Interviewer: The target is a cyclophilin-like fold protein from Furfurilactobacillus, possibly a single domain of it: MLIMLSDTLTGSANQQSSNSNIVVQIGRQRFKATLNDSVAARNLQRKLPMSVKFCNSPGFEEKIADLKQPLRISGMTAGGNPDVGSIAYWSPDQRLVFYWGNVGYYQGIHIIGHFDGNKFRKTVQHLGPKQTVTIRATK

The starting nanobody, numbered sequentially rather than by an antibody scheme, is: EVQLVESGGGVVQPGGSLRLSCVASRITVSGTIMAWYRQTPGNQRDWLATIKIDGSTKYADSVKGRFTVSRDNAKNTVYLQMNSLRPEDTALYYCRDYMGKYWGQGTLVTVSS

Backbone model:
Amino acid sequence: MLIMLSDTLTGSANQQSSNSNIVVQIGRQRFKATLNDSVAARNLQRKLPMSVKFCNSPGFEEKIADLKQPLRISGMTAGGNPDVGSIAYWSPDQRLVFYWGNVGYYQGIHIIGHFDGNKFRKTVQHLGPKQTVTIRATK
Amino acid sequence: EVQLVESGGGVVQPGGSLRLSCVASRITVSGTIMAWYRQTPGNQRDWLATIKIDGSTKYADSVKGRFTVSRDNAKNTVYLQMNSLRPEDTALYYCRDYMGKYWGQGTLVTVSS
């Protein structure tokens, strides 16, 4: 592959690895997730590692945690349509959101990533009030 | 600031019915997900029912078949129709919007003979 040597020398510029891998730890369990390349996702990545406290949200198919600082959202769409496993930012109140069900389109929700696979779902669904979750980047 | 005002509580006999109302201001009930909760002294609030933006509904097992959540978009109001009431349904009842931060005063339902 003739261009391979040139791409290898500047491989970071071809954007083949634009997404960021993270680990979400809940109690003793660790779940892999992937942040997308949105401005909010990159802004979150730079603040890792972090610990956040999730609130009880019975009757809704998501769990929420307040962030101490807002994320940047410039250039992002006004809302999003999360699916099961979406990781999102709620901009009006500076909240991180984990979806374990479908809730439909909602203005003010900015999708920033997704859990890998489905192992997260029961653990996220049963997050208790004030339970601390740690989030870290992987190499 | 979102305001949600619950009303329609009262005293009823077992087997009776009540309809609770939740009047919203500064949000549109058709554009958000709304839910009903209840609380007894010393306990956490229990989720009862949810109405989603598309109109689909979900219910806690303890109230499924007896309670119905609905909304009237013209009145910006969400309702909880409660039928076949039991003494254990005695509680303070609240509504809440999706991602809302604060609880209102609620409306008291007392089921006693």

Where do they meet?

Designer: The site combines target loops bearing Pro58, Gly59, Phe60, Glu61, Val103 and Tyr106 with strands bearing Glu62, Ile64, Trp90 and Arg95. All three binder CDRs reach it, along with framework residues Tyr37 and Trp47. The structures are computed, and every verdict on binding is a prediction from the modeled interface, not a measurement.

Interviewer: The first candidate is I33P/K58D. What do those residues touch?

Designer: Binder Ile33 in CDR1 rests against target Phe60 and Val103, while Lys58 in CDR2 forms a salt bridge with target Glu61. The candidate ranks worse, with no reliable placement on the target. Proline may distort the backbone and aspartate may repel Glu61, but their effects cannot be separated.

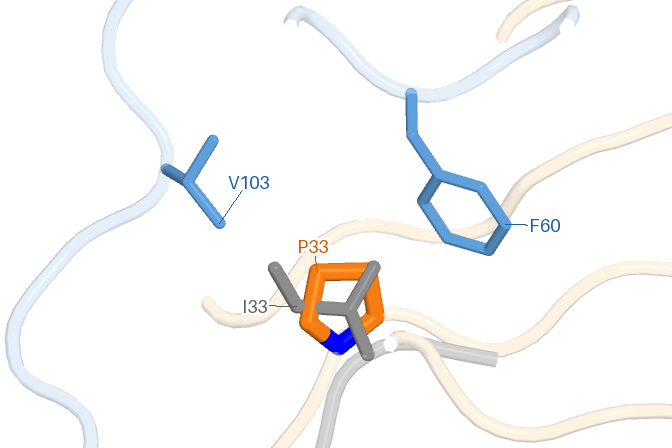
I33P near target Phe60 and Val103, with the old side chain gray, the new one orange and target residues blue. These views use one predicted model apiece and draw its polar contacts as dashes; the text goes by what most predictions agree on, which may be fewer bonds.

Interviewer: What about G100D in CDR3?

Designer: Binder Gly100 only grazes target Arg95. Predicted affinity is lower, and the pose is uncertain. An acid near arginine sounds attractive, but the loop may need glycine's flexibility.

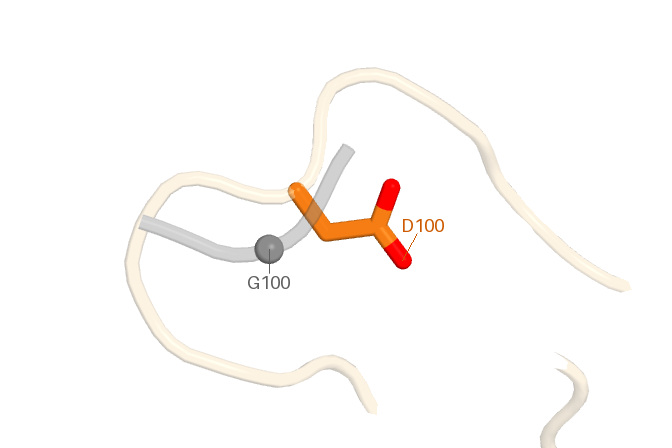
G100D, with no target residue close enough to be drawn.

Interviewer: And G31V/I33T, both in CDR1?

Designer: Binder Gly31 brushes target Tyr106, and Ile33 covers target Phe60 and Val103. This is predicted to bind worse, without a dependable pose. Threonine may be too polar for that hydrophobic patch, or valine too bulky for its loop position.

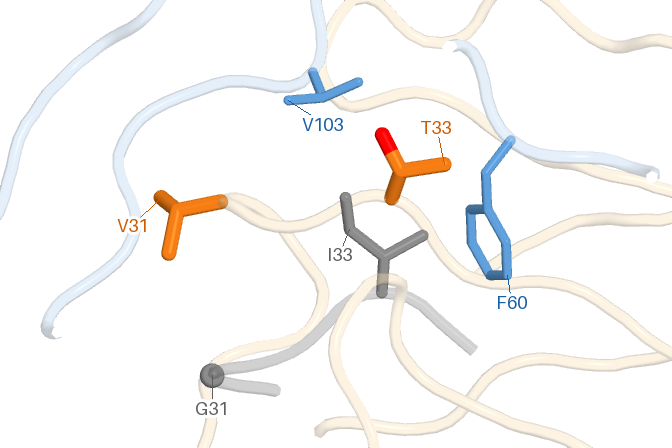
I33T and G31V, with target Phe60 and Val103.

Interviewer: What happens with G31P/G100P?

Designer: These binder glycines make only glancing contact, with target Tyr106 and Arg95 respectively. The candidate ranks worse and has no convincing placement. Exchanging the most flexible residue for the most constrained could reshape either loop.

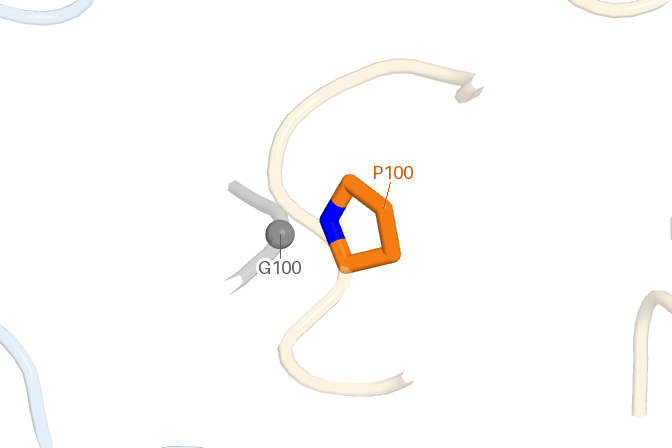
G100P, with no target residue near enough to show.

Interviewer: How does R96N/Y98L fare in CDR3?

Designer: Binder Arg96 skims target Phe60. Binder Tyr98 lies against target Phe60, Glu62, Val103 and Tyr106, and hydrogen-bonds to target Tyr99. Predicted affinity falls, and the complex is unresolved. Leucine cannot supply that hydrogen bond, though losing the arginine could also matter.

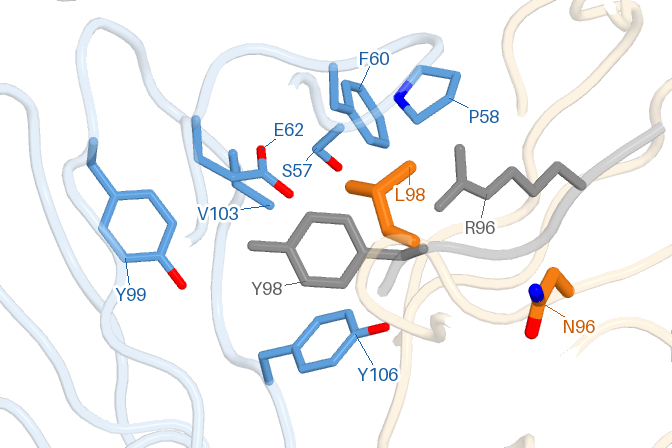
Y98L and R96N, with target residues including Phe60, Glu62, Tyr99 and Tyr106.

Interviewer: And Y98E alone?

Designer: That exchanges the same ring and its hydrogen bond for an acid. It is predicted to bind worse, with no trustworthy pose. A negative charge beside target Glu62 is a plausible cause.

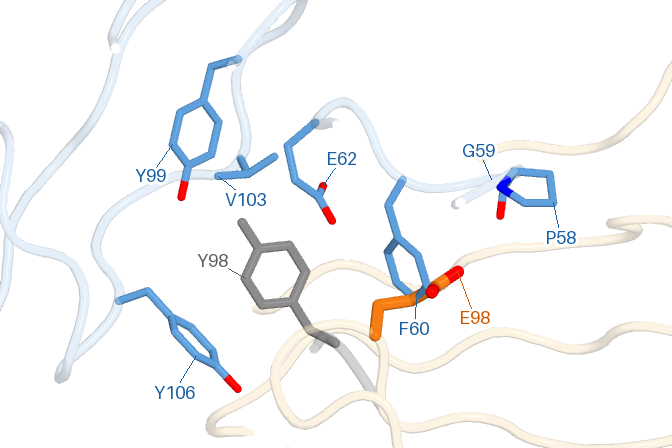
Y98E laid onto the earlier design's pose, with target residues including Phe60, Glu62 and Tyr106.

Interviewer: What of G31A/Y98N?

Designer: Binder Gly31 sits at the edge of target Tyr106, and Tyr98 among target Phe60, Glu62, Tyr99, Val103 and Tyr106. This ranks far better and becomes the working design. Ala31 remains peripheral. Asn98 keeps contact with Phe60 and hydrogen-bonds to Glu62 and Tyr106, suggesting that a small neutral amide suits this partly polar spot, although the pair shares the credit. Elsewhere, binder Met99 gains target Ile109, binder Thr32 loses its contacts with Tyr106, and binder Lys52 loses a hydrogen bond to the backbone of target Asn102.

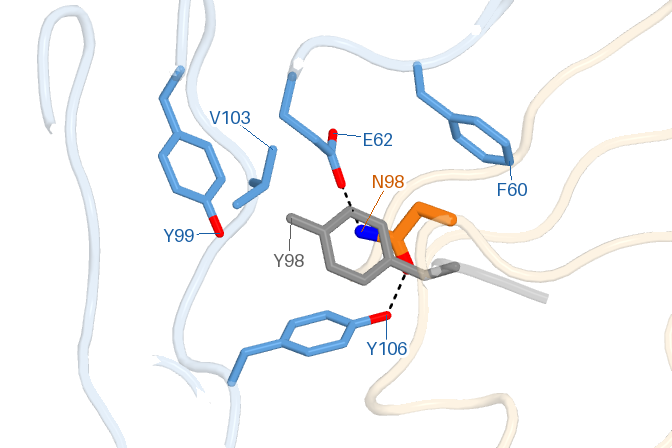
Y98N among target Phe60, Glu62, Tyr99, Val103 and Tyr106.

Interviewer: With those carried forward, what does K52L do?

Designer: Binder Lys52 in CDR2 forms a salt bridge with target Glu61. Predicted affinity is much lower, and no reliable pose emerges. Leucine offers a carboxylate neither charge nor hydrogen bonds, which probably explains the drop.

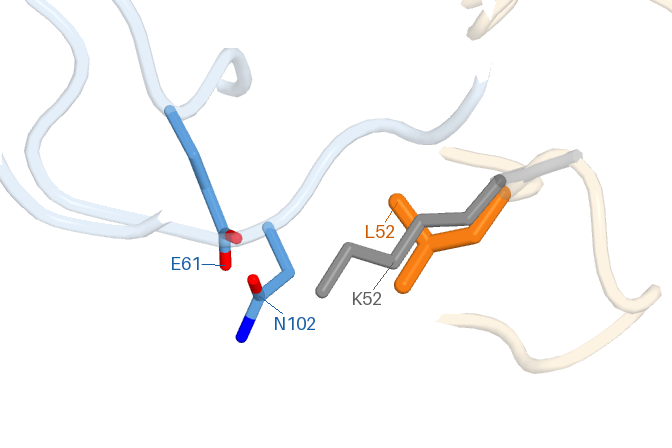
K52L laid onto the earlier design's pose, with target Glu61 and Asn102.

Interviewer: And M34V in CDR1?

Designer: Binder Met34 hardly reaches target Phe60. The candidate is predicted to bind better, so Val34 joins the working design. Valine is just as marginal a contact, and binder Lys101 loses a salt bridge it has with target Asp66 in the preceding design. The contacts do not explain the gain.

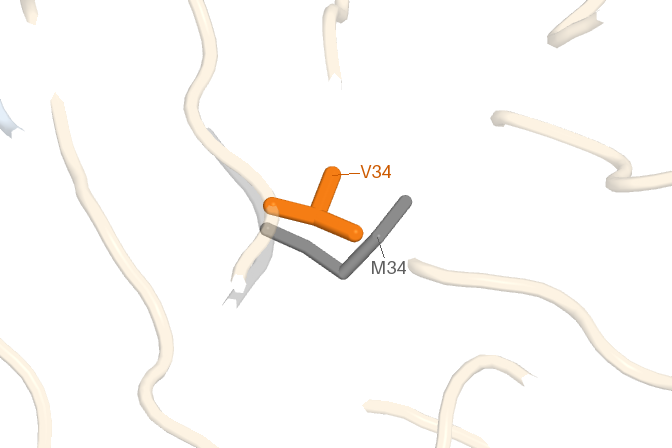
M34V, with no target residue within drawing distance.

Interviewer: What about N98F?

Designer: Binder Asn98 touches target Phe60 and hydrogen-bonds to target Glu62 and Tyr106. Phenylalanine ranks far worse, with its placement uncertain. Aromatic neighbors might seem to invite a ring, but this one cannot make the amide's hydrogen bonds.

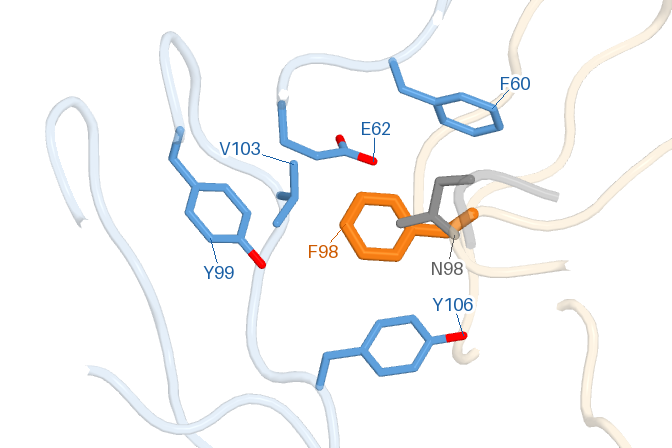
N98F with target Phe60, Glu62, Tyr99, Val103 and Tyr106.

Interviewer: How about T32S/K52Y?

Designer: In the working design, binder Thr32 in CDR1 hydrogen-bonds to target Tyr106, and Lys52 pairs with target Glu61. Predicted affinity is lower. Ser32 merely brushes Tyr106, and Tyr52 grazes target Gly59 and Glu61. Binder Ile33 gains contact with Tyr106, Thr50 with target Phe60, and Lys101 regains its bridge to target Asp66. These apparently fail to offset the lost polar contacts, and either replacement could be responsible.

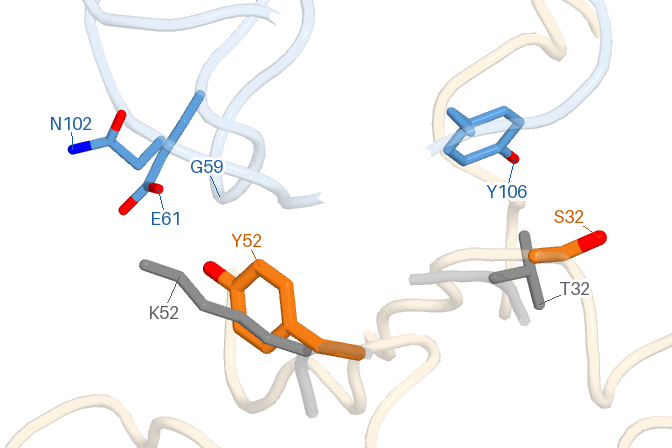
K52Y and T32S, with target Gly59, Glu61, Asn102 and Tyr106.

Interviewer: N98Y restores the original residue. What follows?

Designer: It removes the amide bonded to target Glu62 and Tyr106, while binder Ala31 and Val34 stay. This is predicted to bind much worse, without a credible pose. Because only one residue changes, it shows that the predictions favor asparagine itself in this background, probably for its compact hydrogen-bonding geometry.

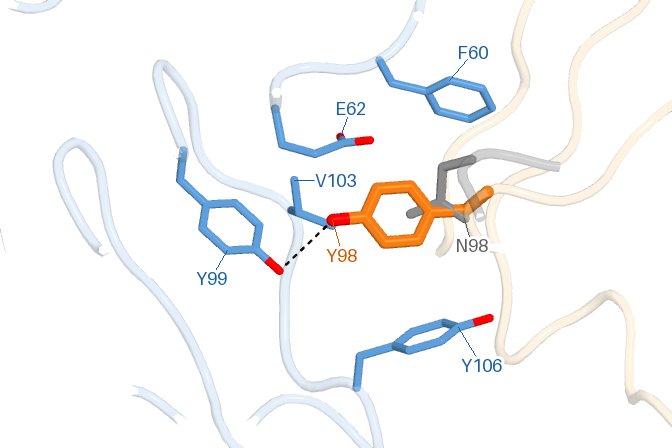
N98Y with target Phe60, Glu62, Tyr99, Val103 and Tyr106.

Interviewer: What does A35W bring?

Designer: Binder Ala35, at the end of CDR1, sits against target Phe60. The candidate ranks far worse and cannot be placed reliably. There is probably no room for an indole where a methyl group already meets the target.

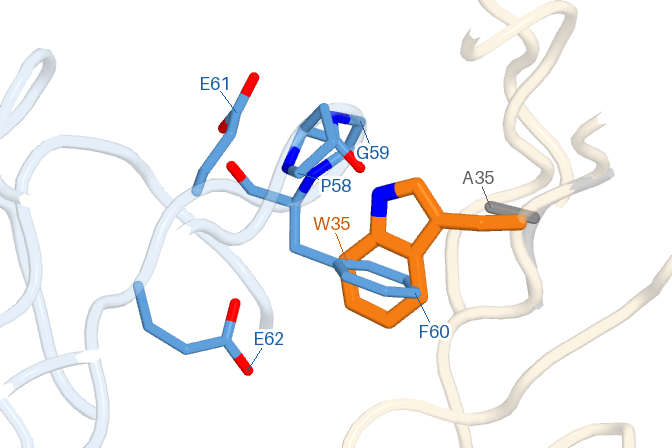
A35W laid onto the earlier design's pose, with target Pro58 through Glu62.

Interviewer: And K52G?

Designer: That strips away the binder side chain paired with target Glu61. Predicted affinity drops sharply, and the pose is in doubt. Since a tiny residue fails as leucine does, missing charge is a likelier explanation than crowding.

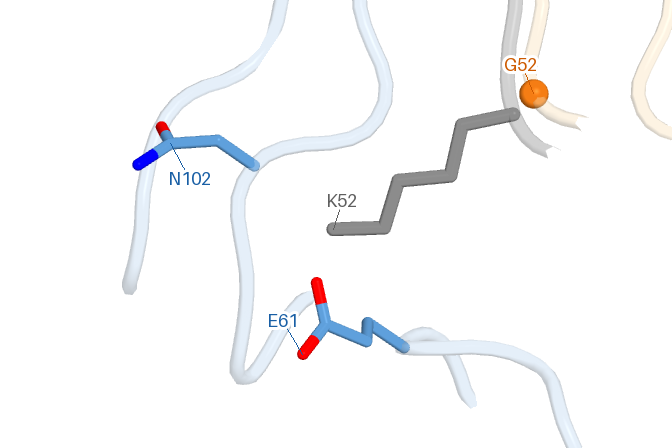
K52G with target Glu61 and Asn102.

Interviewer: What happens with D97W in CDR3?

Designer: Binder Asp97 has only slight contact with target Phe60. The replacement is predicted to bind far better and enters the working design. Trp97 lies against target Trp90, while binder Thr32 settles against target Tyr106 and binder Lys101 recovers its salt bridge with target Asp66. The indole probably buries aromatic surface that aspartate leaves unused, and removing an acid near an acidic site may also help.

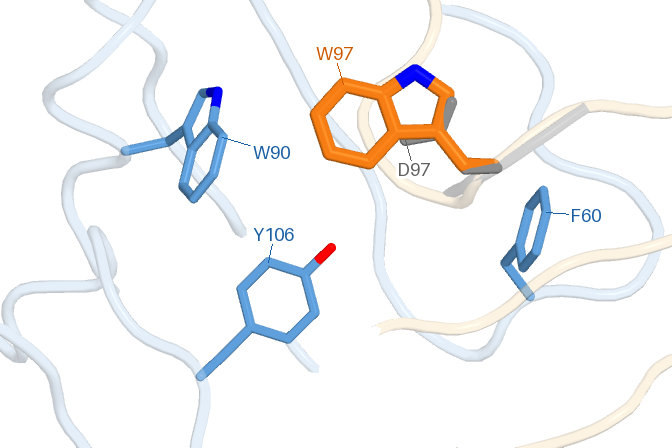
D97W with target Phe60, Trp90 and Tyr106.

Interviewer: What about T32V/K101R?

Designer: Binder Thr32 both touches and hydrogen-bonds to target Tyr106. Binder Lys101 in CDR3 bridges to target Asp66 while lying against the like-charged target Arg95. The pair ranks far worse. Arg101 keeps the same contacts, but Val32 only skims Tyr106, although the backbone of binder Ile33 gains a hydrogen bond to it. The lost threonine hydroxyl is a reasonable suspect, but neither replacement is tested alone.

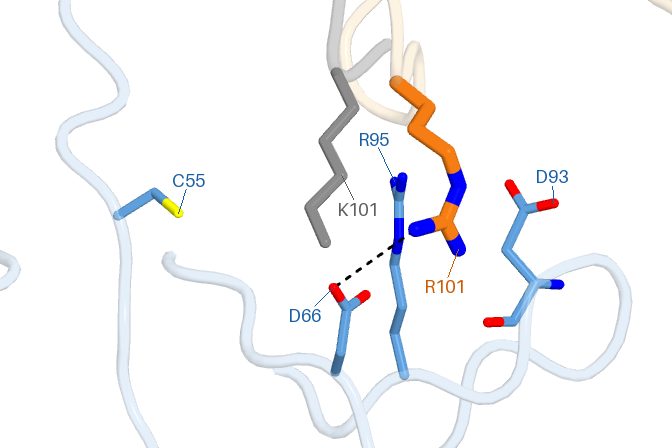
K101R with target Cys55, Asp66, Asp93 and Arg95.

Interviewer: And K52E?

Designer: It reverses the binder charge facing target Glu61. Predicted affinity is much lower. Glu52 now sits close to that acid, so attraction presumably turns into repulsion. A new hydrogen bond from binder Arg96 to the backbone of target Asn56 does not make up for it.

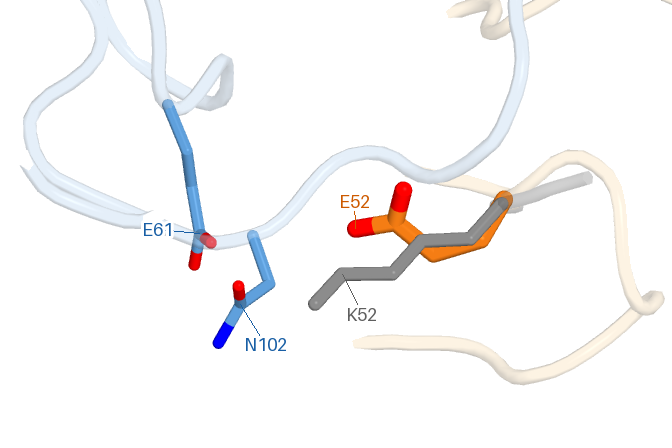
K52E with target Glu61 and Asn102.

Interviewer: How does A35T fare?

Designer: It enlarges the binder methyl group resting on target Phe60. The candidate is predicted to bind much worse. Thr35 still contacts Phe60, so the contacts alone give no explanation. Together with the tryptophan result, it suggests a tight space where even a small branched side chain fits poorly.

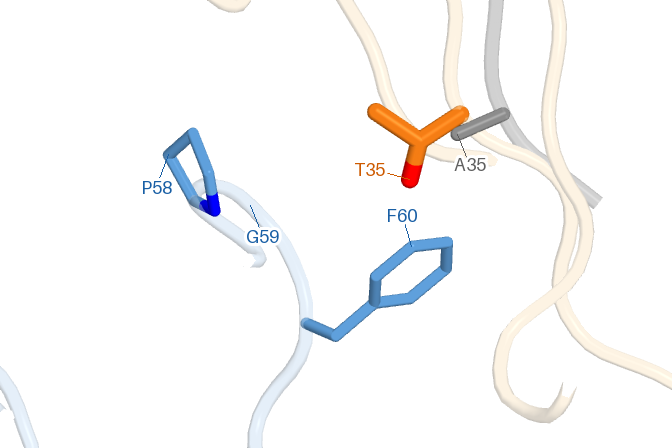
A35T with target Pro58, Gly59 and Phe60.

Interviewer: Which design comes out best overall?

Designer: The one carrying G31A/M34V/D97W/Y98N, which ranks far better than the start and has a confidently predicted interface: EVQLVESGGGVVQPGGSLRLSCVASRITVSATIVAWYRQTPGNQRDWLATIKIDGSTKYADSVKGRFTVSRDNAKNTVYLQMNSLRPEDTALYYCRWNMGKYWGQGTLVTVSS

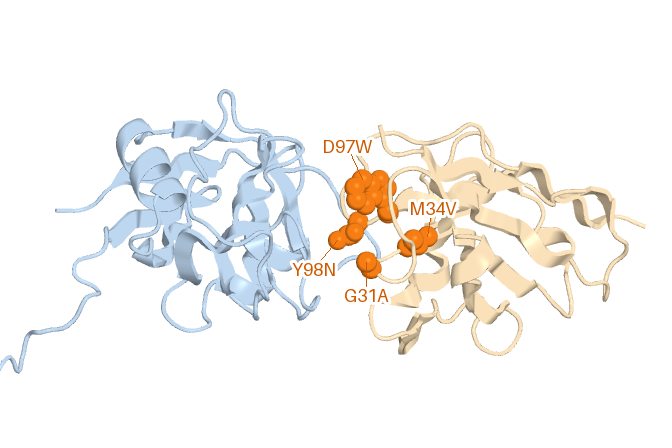
The final complex, with the target pale blue, the binder pale orange and side chains that differ from the start as orange spheres.

Interviewer: So what does this target want from a binder?

Designer: The predictions favor a small neutral amide at binder position 98, bonding to target Glu62 and Tyr106, and a large aromatic at 97 against target Trp90. They favor lysine at binder 52 for target Glu61, and alanine at 35 against target Phe60. Binder Val34 helps for unclear reasons.

The modeled interface also keeps binder Thr32 and Ile53 on target Tyr106, Ile33 on Phe60 and Val103, Lys58 on Glu61, and Lys101 on Asp66, though none is tested alone. Binder Tyr37, Trp47 and Thr50 hold target Pro58 and Gly59, while binder Met99 covers the hydrophobic patch around target Ile64 and Trp90.

The predictions argue against acids facing target Glu61 or Glu62, rings at binder 98, added bulk at 35 and loss of the positive charge at 52. More tentatively, they discourage prolines in these loops and replacing binder Gly100.